The binder covered a patch of an ACT domain-containing protein from Colwelliaceae where several strands met the neighbouring loops, a surface that mixed hydrophobic side chains, charged groups and exposed backbone. The binder was a nanobody (VHH), numbered here sequentially along its chain rather than by an antibody scheme. Every structure below, and every gain, loss or lack of change, came from computation rather than measurement.

Target sequence: MALTLKRLNESFTIHRLSKERDIPDQVFTAPIYFIAKTFNEVSIVLPENIKINSDAIETNWQALEVVGPLDFSLTGILSRIATLLANESISIFAISTFDTDYILVKKEAISAAIETLKLNDYNVIE

Starting nanobody: QVQLQESGGGLVQAGGSLRLSCAASGSTFDLAMVGWYRQAPGKQRELVAVIVDGLTSYADSVKGRFTISRDNAKNTVYLQMDSLRPEDTAVYYCNAVPKESRRVNYWGQGTQVTVSS

Computed backbone of the complex, before any changes:
């Protein structure tokens, strides 16, 4: 059974902000963004064309969105993907939402990541 | 709830063509993905063709021979199958994944396609 993933068109940056900072208004102009506030920090994932000031930034991330089909009998979806990519020494940044998971990989690794997934019964749409 | 009903299967000679239809009823929800899968006896269900945000993707084994399309006004997905081969023999299933609840998906009951040599 083949799960379908889609490569998003956007390149992403991952920002660290102090937990005391207000979220910059520019973030909310993006068509897609992820914000996580922890006890220690605020992390913001943004399309690269949205510029904000932050304490640290990691650039050149590409995203794969899990499209489906997902069902309740499927366990370990993210774990299997992460293991496959780890075996190829490809680092990921994973984000789970109510609807689905996003797997971010560095731009220089996205082609290898996609090839690895296709060889392991995943369908990837670019 | 979405209910899917496939039609258009049957017996066809190798080199022939069939067009499968998948009619959706009971819902007008936006779909993240619609597609066709198939299962031959003793094999796992495999992807044939899908549409995601207007983009199509095909299994290597059917590229250039099969075409997936969608008519949003009729809530119907089609699979045009040309240059059929005996190895295309399988039960073909329609699948739909809603945008709103991607961790839920719907399958039709399947339609048999048999390609004789």

At the start, the nanobody's CDR1 lay against the target's Thr4 and Val67 to Pro69, while CDR2 met target Lys6, Val67, Asn123 and Ile125. CDR3 reached the target's Glu65, the loop around Pro69 and the stretch from Thr97 to Asp101. Each variant was built on the best design so far, called the reference, and compared with it.

R102K, in CDR3, gave a better predicted binder. The arginine had formed a salt bridge with target Glu65 and rested against Asp99 and Thr100. Lysine kept these contacts and added a salt bridge and backbone hydrogen bonds to Asp99, plus contact with Val67. Its smaller charged tip probably fitted more easily between the acidic groups. This variant became the reference.

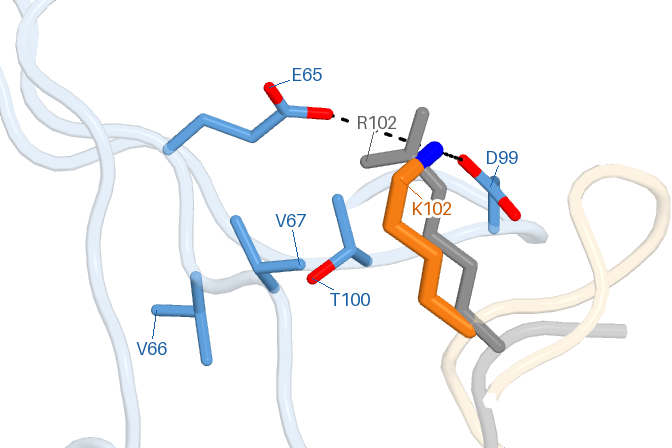
R102K, with the old side chain in gray, the new one in orange, and target residues including Glu65, Val67 and Asp99 in blue. Here and below, any dashes link polar atoms that lie close in one sampled model; a bond that most other predictions lack is treated as absent in the text.

With R103G, next door, the nanobody was a poorer predicted binder. Arg103 had paired with target Asp101, hydrogen-bonded to the backbone of Thr97, Phe98 and Thr100, and leaned on Phe72. Glycine, lacking a side chain, only grazed target Leu70 to Phe72. The binder's Lys102 picked up Thr97 and Phe98 but let go of Glu65 and Val67, apparently an inadequate exchange.

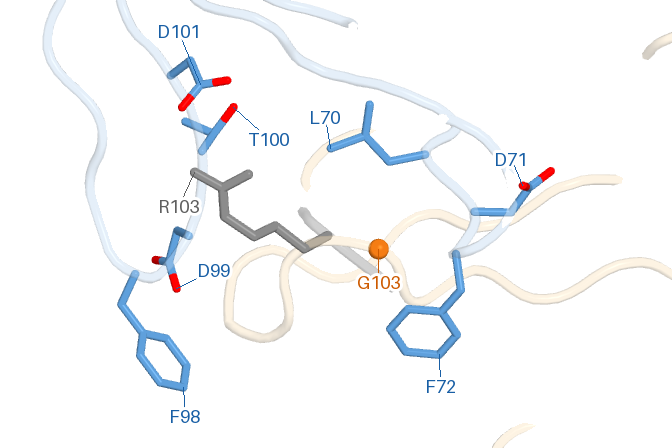
R103G beside target Phe72 and Phe98 to Asp101.

D53Q/S57R/K102R made a far poorer predicted binder. In CDR2, Asp53 had formed a salt bridge with target Lys6, and Ser57 a hydrogen bond with Asn123. Both were replaced while position 102 reverted to arginine. The complex could not be modelled reliably, leaving no new contacts to interpret.

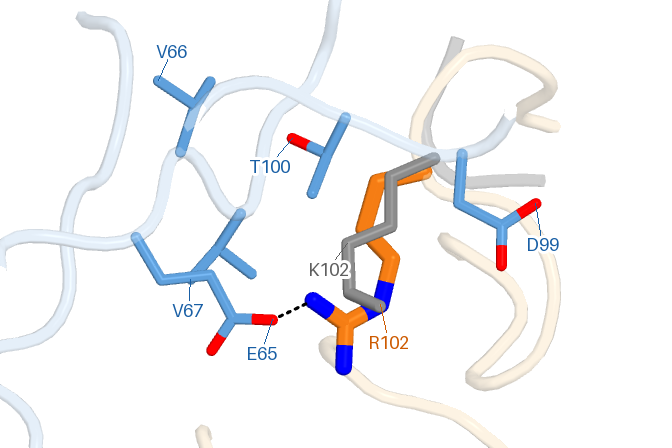
K102R near target Glu65, Val67 and Asp99.

D30S left an essentially unchanged predicted binder. Neither side chain at this CDR1 position held a lasting contact with the target. The binder's Arg103 gained a main-chain hydrogen bond to target Asp99, but the reference stayed.

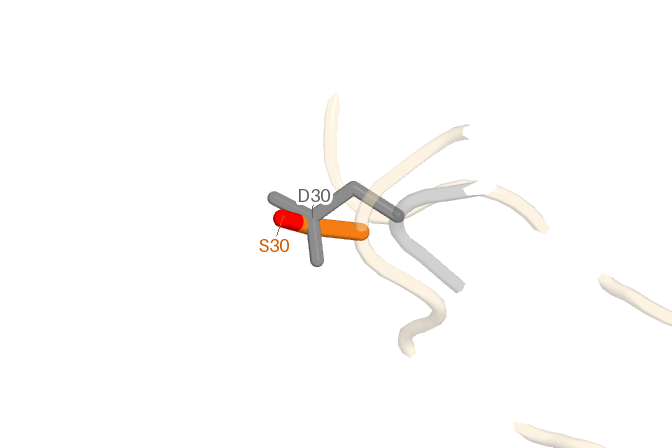
D30S, with no target residue near enough to draw.

A far poorer predicted binder came from V50H in CDR2. Valine had only brushed target Thr4, Asn123 and Ile125. Histidine pressed against Thr4 and hydrogen-bonded to it, but the binder's Met33 lost Thr4, Leu55 lost Ile125, and Ser57 lost its bond to Asn123. The bulkier, polar ring probably disturbed its neighbours at a cost its own bond could not repay.

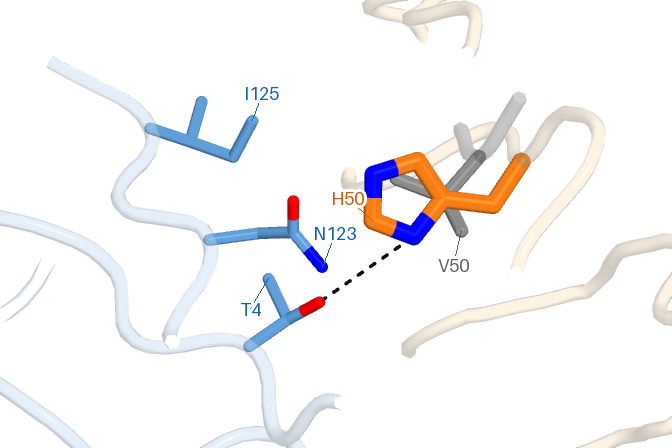
V50H among target Thr4, Asn123 and Ile125.

P98D/K99R/S101N, all in CDR3, produced a better predicted binder. Position 98 stayed clear of the target and position 99 still just skimmed target Asp99, whereas the new Asn101 settled against target Phe98, which serine had scarcely reached. The binder's Arg103 gained Leu70 and a main-chain bond to Asp99, though it lost Phe72 and Lys102 lost Val67. The loop may have seated better, but no single replacement could be credited. All three entered the reference.

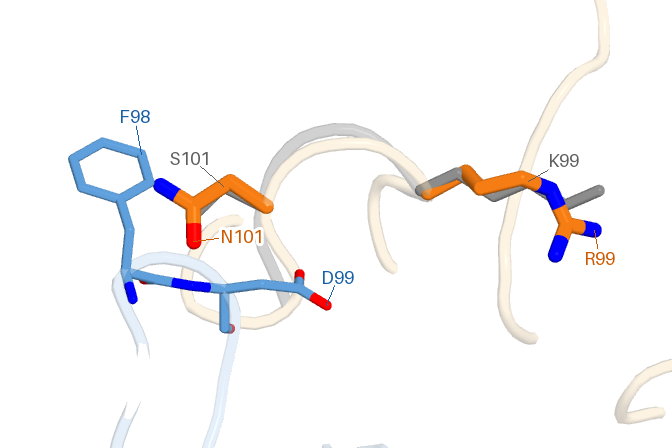
S101N and K99R beside target Phe98 and Asp99.

V34L was neither a better nor a poorer predicted binder. Neither valine nor leucine at this CDR1 position engaged the target steadily, and the replacement was not kept.

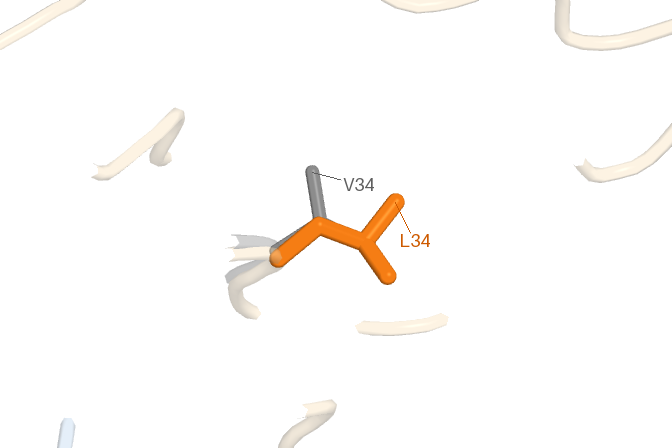
V34L, with no target residue within drawing range.

E100V/K102P resulted in a far poorer predicted binder. Binder position 100 stayed marginal, but Pro102 retained only nonpolar contact with target Asp99. Proline has neither a charge nor a backbone NH, which plausibly explained the loss of lysine's salt bridges and hydrogen bonds. The binder's Asn101 and Arg103 also shed contacts with the same target loop.

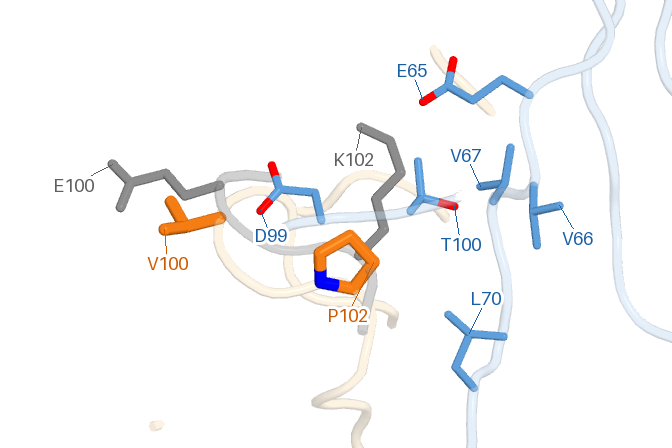
K102P and E100V near target Glu65, Val67, Asp99 and Thr100.

T56I/E100V/N105S yielded a poorer predicted binder. Position 56 in CDR2 remained off the target, and position 100 again hardly reached it. Ser105 preserved asparagine's contact with target Pro69 and its bond to the Leu70 backbone. The visible losses lay elsewhere: the binder's Lys102 loosened on target Asp99, and framework Leu47 left Ala2. The responsible replacement was unclear.

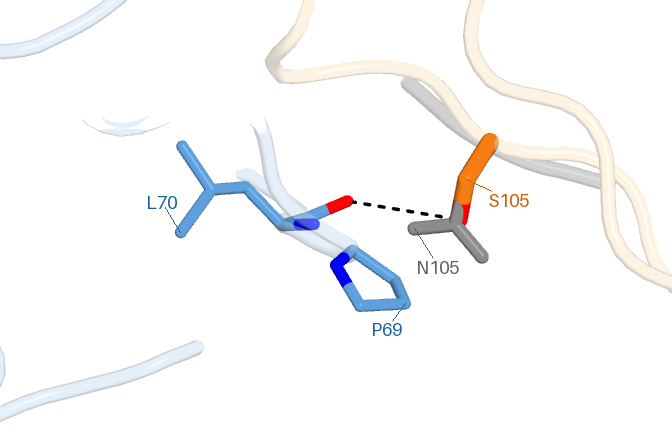
N105S next to target Pro69 and Leu70.

As a predicted binder, L55I/N95L was about level with the reference. Ile55 still lay on target Ile125, and Leu95 in CDR3 still lay on Pro69, suggesting that both sites accepted these aliphatic side chains. Small gains and losses elsewhere seemed to balance, and the reference stood.

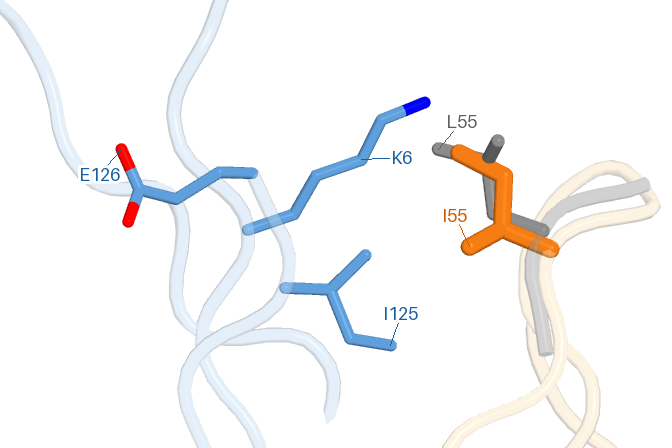
L55I near target Lys6, Ile125 and Glu126.

D30S/L31F, in CDR1, was a better predicted binder. Neither position had a steady target contact before or after. The binder's Lys102 regained target Val67, while framework Arg45 lost Met1. D30S alone had made little difference on an earlier reference, hinting at a role for Phe31, but L31F was never tested alone and the contacts did not explain the gain. Both were carried forward.

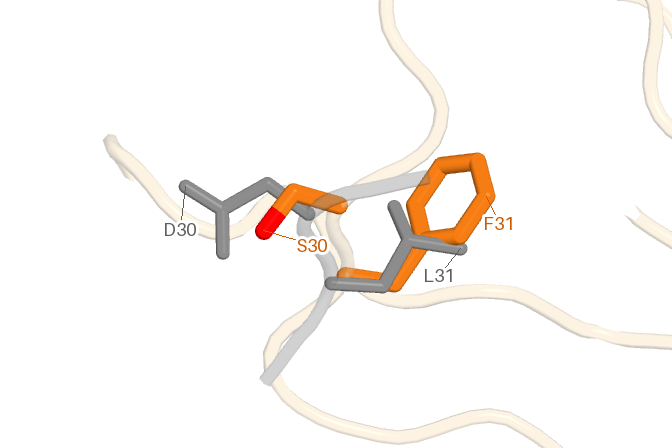
D30S and L31F, with no target residue close enough to show.

V97P turned the reference into a far poorer predicted binder. This CDR3 valine had rested on target Pro69, and proline lost that contact. The binder's Lys102 also lost Glu65's salt bridge and Val67, and Met33 left Thr4. Proline's constrained backbone may have reshaped the loop, spreading the effect beyond its own position.

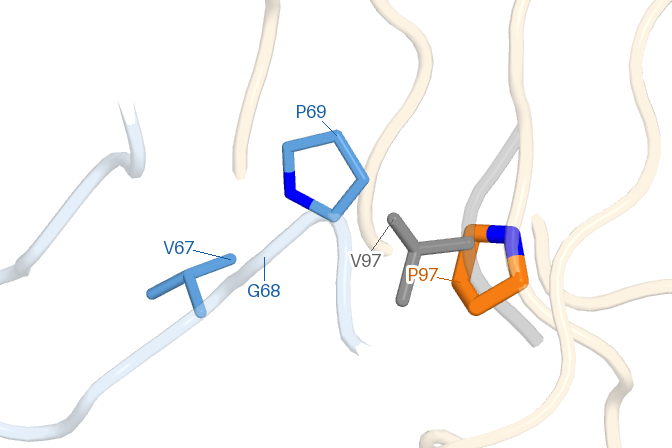
V97P beside target Val67, Gly68 and Pro69.

N101S/N105Q, too, was a far poorer predicted binder. Ser101 largely withdrew from target Phe98. Gln105 kept the contacts with Pro69 and Leu70 and even added a hydrogen bond to target Asp71. Losing Phe98 or accommodating a longer side chain might have mattered, but the contacts hardly accounted for so large a drop.

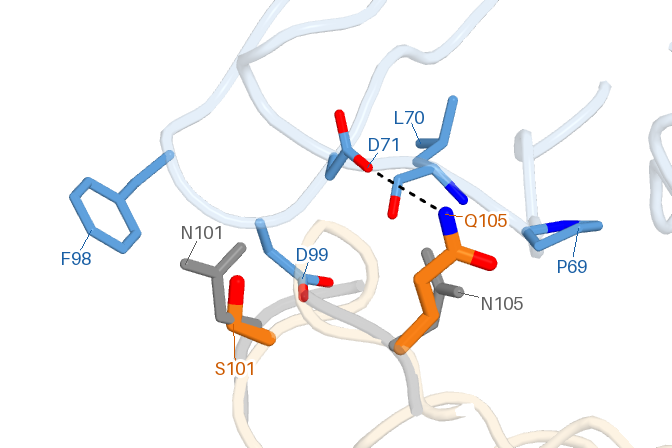
N105Q and N101S with target Pro69 to Asp71, Phe98 and Asp99.

A32T/D53T/S57R led to a far poorer predicted binder. Thr32 in CDR1 merely grazed target Val67. Thr53, being uncharged, could not keep the salt bridge to Lys6, and Arg57 stayed on Ile125 but lost serine's bond to Asn123. The binder's Val52 and Lys102 lost contacts too. Removing CDR2's polar anchors was a plausible cause.

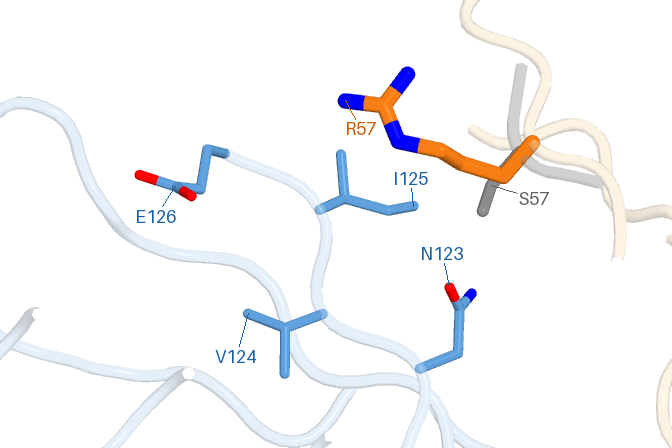
S57R alongside target Asn123 to Glu126.

The CDR2 combination V50T/V52I/D53R gave a far poorer predicted binder. Thr50 gained a hydrogen bond to target Asn123, but Ile52 kept only Ile125, where valine had also reached Val67. Arg53 found no stable partner, perhaps because it put positive charge near target Lys6. CDR3's hold on Pro69 and Asp99 also loosened.

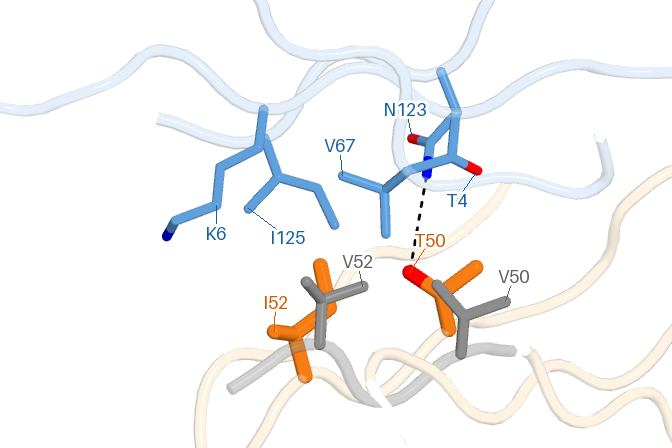
V52I and V50T among target Thr4, Lys6, Val67, Asn123 and Ile125.

V52P/L55F likewise made a far poorer predicted binder. Both new residues touched target Ile125, but position 52 lost Val67, and the binder's unchanged Asp53 lost its salt bridge to Lys6. A rigid proline, a bulky ring or both may have displaced CDR2.

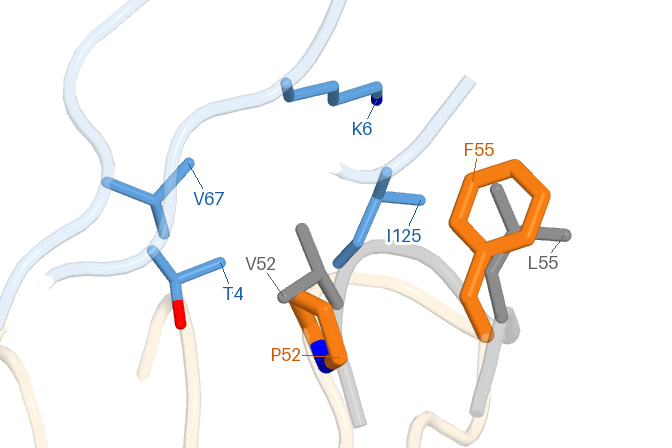
V52P and L55F near target Lys6, Val67 and Ile125.

With M33L/K102H/N105L came a far poorer predicted binder. Leu33 kept target Thr4 and Val67 but no longer reached Gly68. His102, probably mostly neutral, bonded to the target backbone at Val66 and Asp99 but lost the salt bridges to Glu65 and Asp99. Leu105 stayed on Pro69, but its nonpolar side chain could not bond to Leu70. Any of these losses could have contributed.

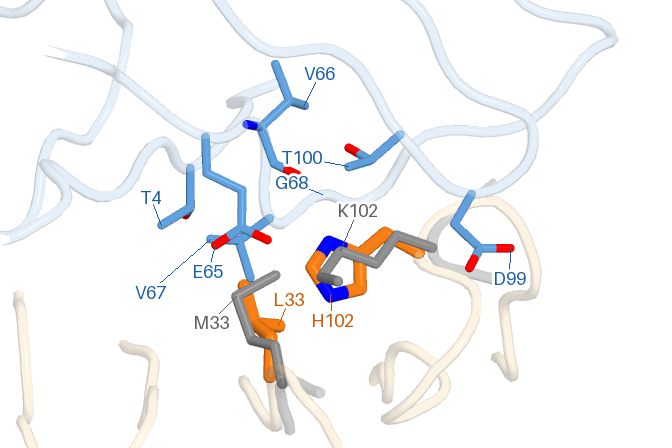
K102H and M33L with target Thr4, Glu65 to Gly68 and Asp99.

S57D/N95Q/N101G proved a far poorer predicted binder. The replaced residues had contacted target Asn123 and Ile125, Pro69, and Phe98, respectively. No dependable arrangement of the complex emerged, so the cause could not be traced.

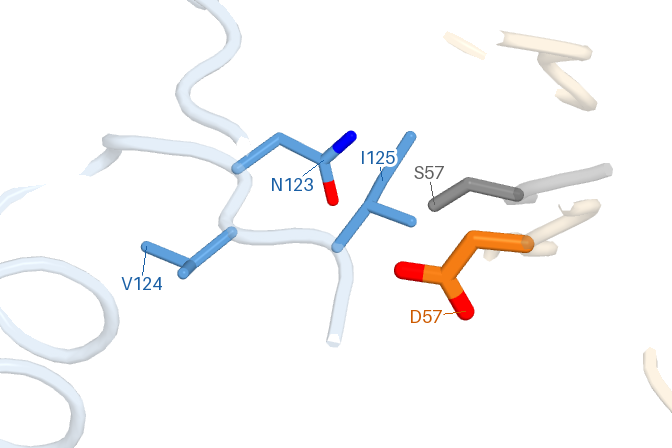
S57D near target Asn123, Val124 and Ile125.

The best design overall carried D30S/L31F/P98D/K99R/S101N/R102K. It was a far better predicted binder than the starting nanobody, with a confidently modelled interface.

Final nanobody: QVQLQESGGGLVQAGGSLRLSCAASGSTFSFAMVGWYRQAPGKQRELVAVIVDGLTSYADSVKGRFTISRDNAKNTVYLQMDSLRPEDTAVYYCNAVDRENKRVNYWGQGTQVTVSS

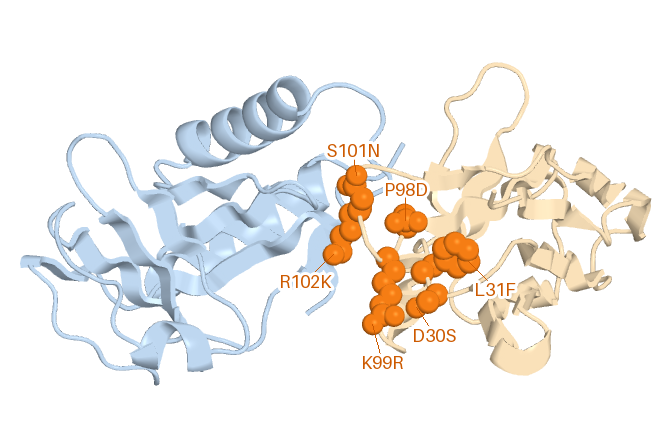
The final complex, with the target pale blue, the binder pale orange, and side chains that differ from the start as orange spheres.

The predictions favored a binder that met the target's acidic patch with positive CDR3 side chains: lysine at 102 for target Glu65 and Asp99, and arginine at 103 for target Asp101 and the nearby backbone. The favored CDR3 also had Val97 on target Pro69, Asn101 on Phe98 and Asn105 bonded to Leu70, although the evidence for those asparagines came from combined replacements. Such combinations also supported acidic Asp53 facing target Lys6 and small, polar Ser57 beside Asn123. Moderately sized hydrophobic residues at binder positions 33, 50, 52 and 55 suited the strand surface around target Thr4, Val67 and Ile125.

The predictions disfavored histidine at binder position 50, glycine at 103, proline at 97, and combinations that removed the charge at 102, removed the acid at 53, or put proline at 52. On this surface, a new hydrogen bond was no sign of a better predicted binder when established contacts were lost to make it.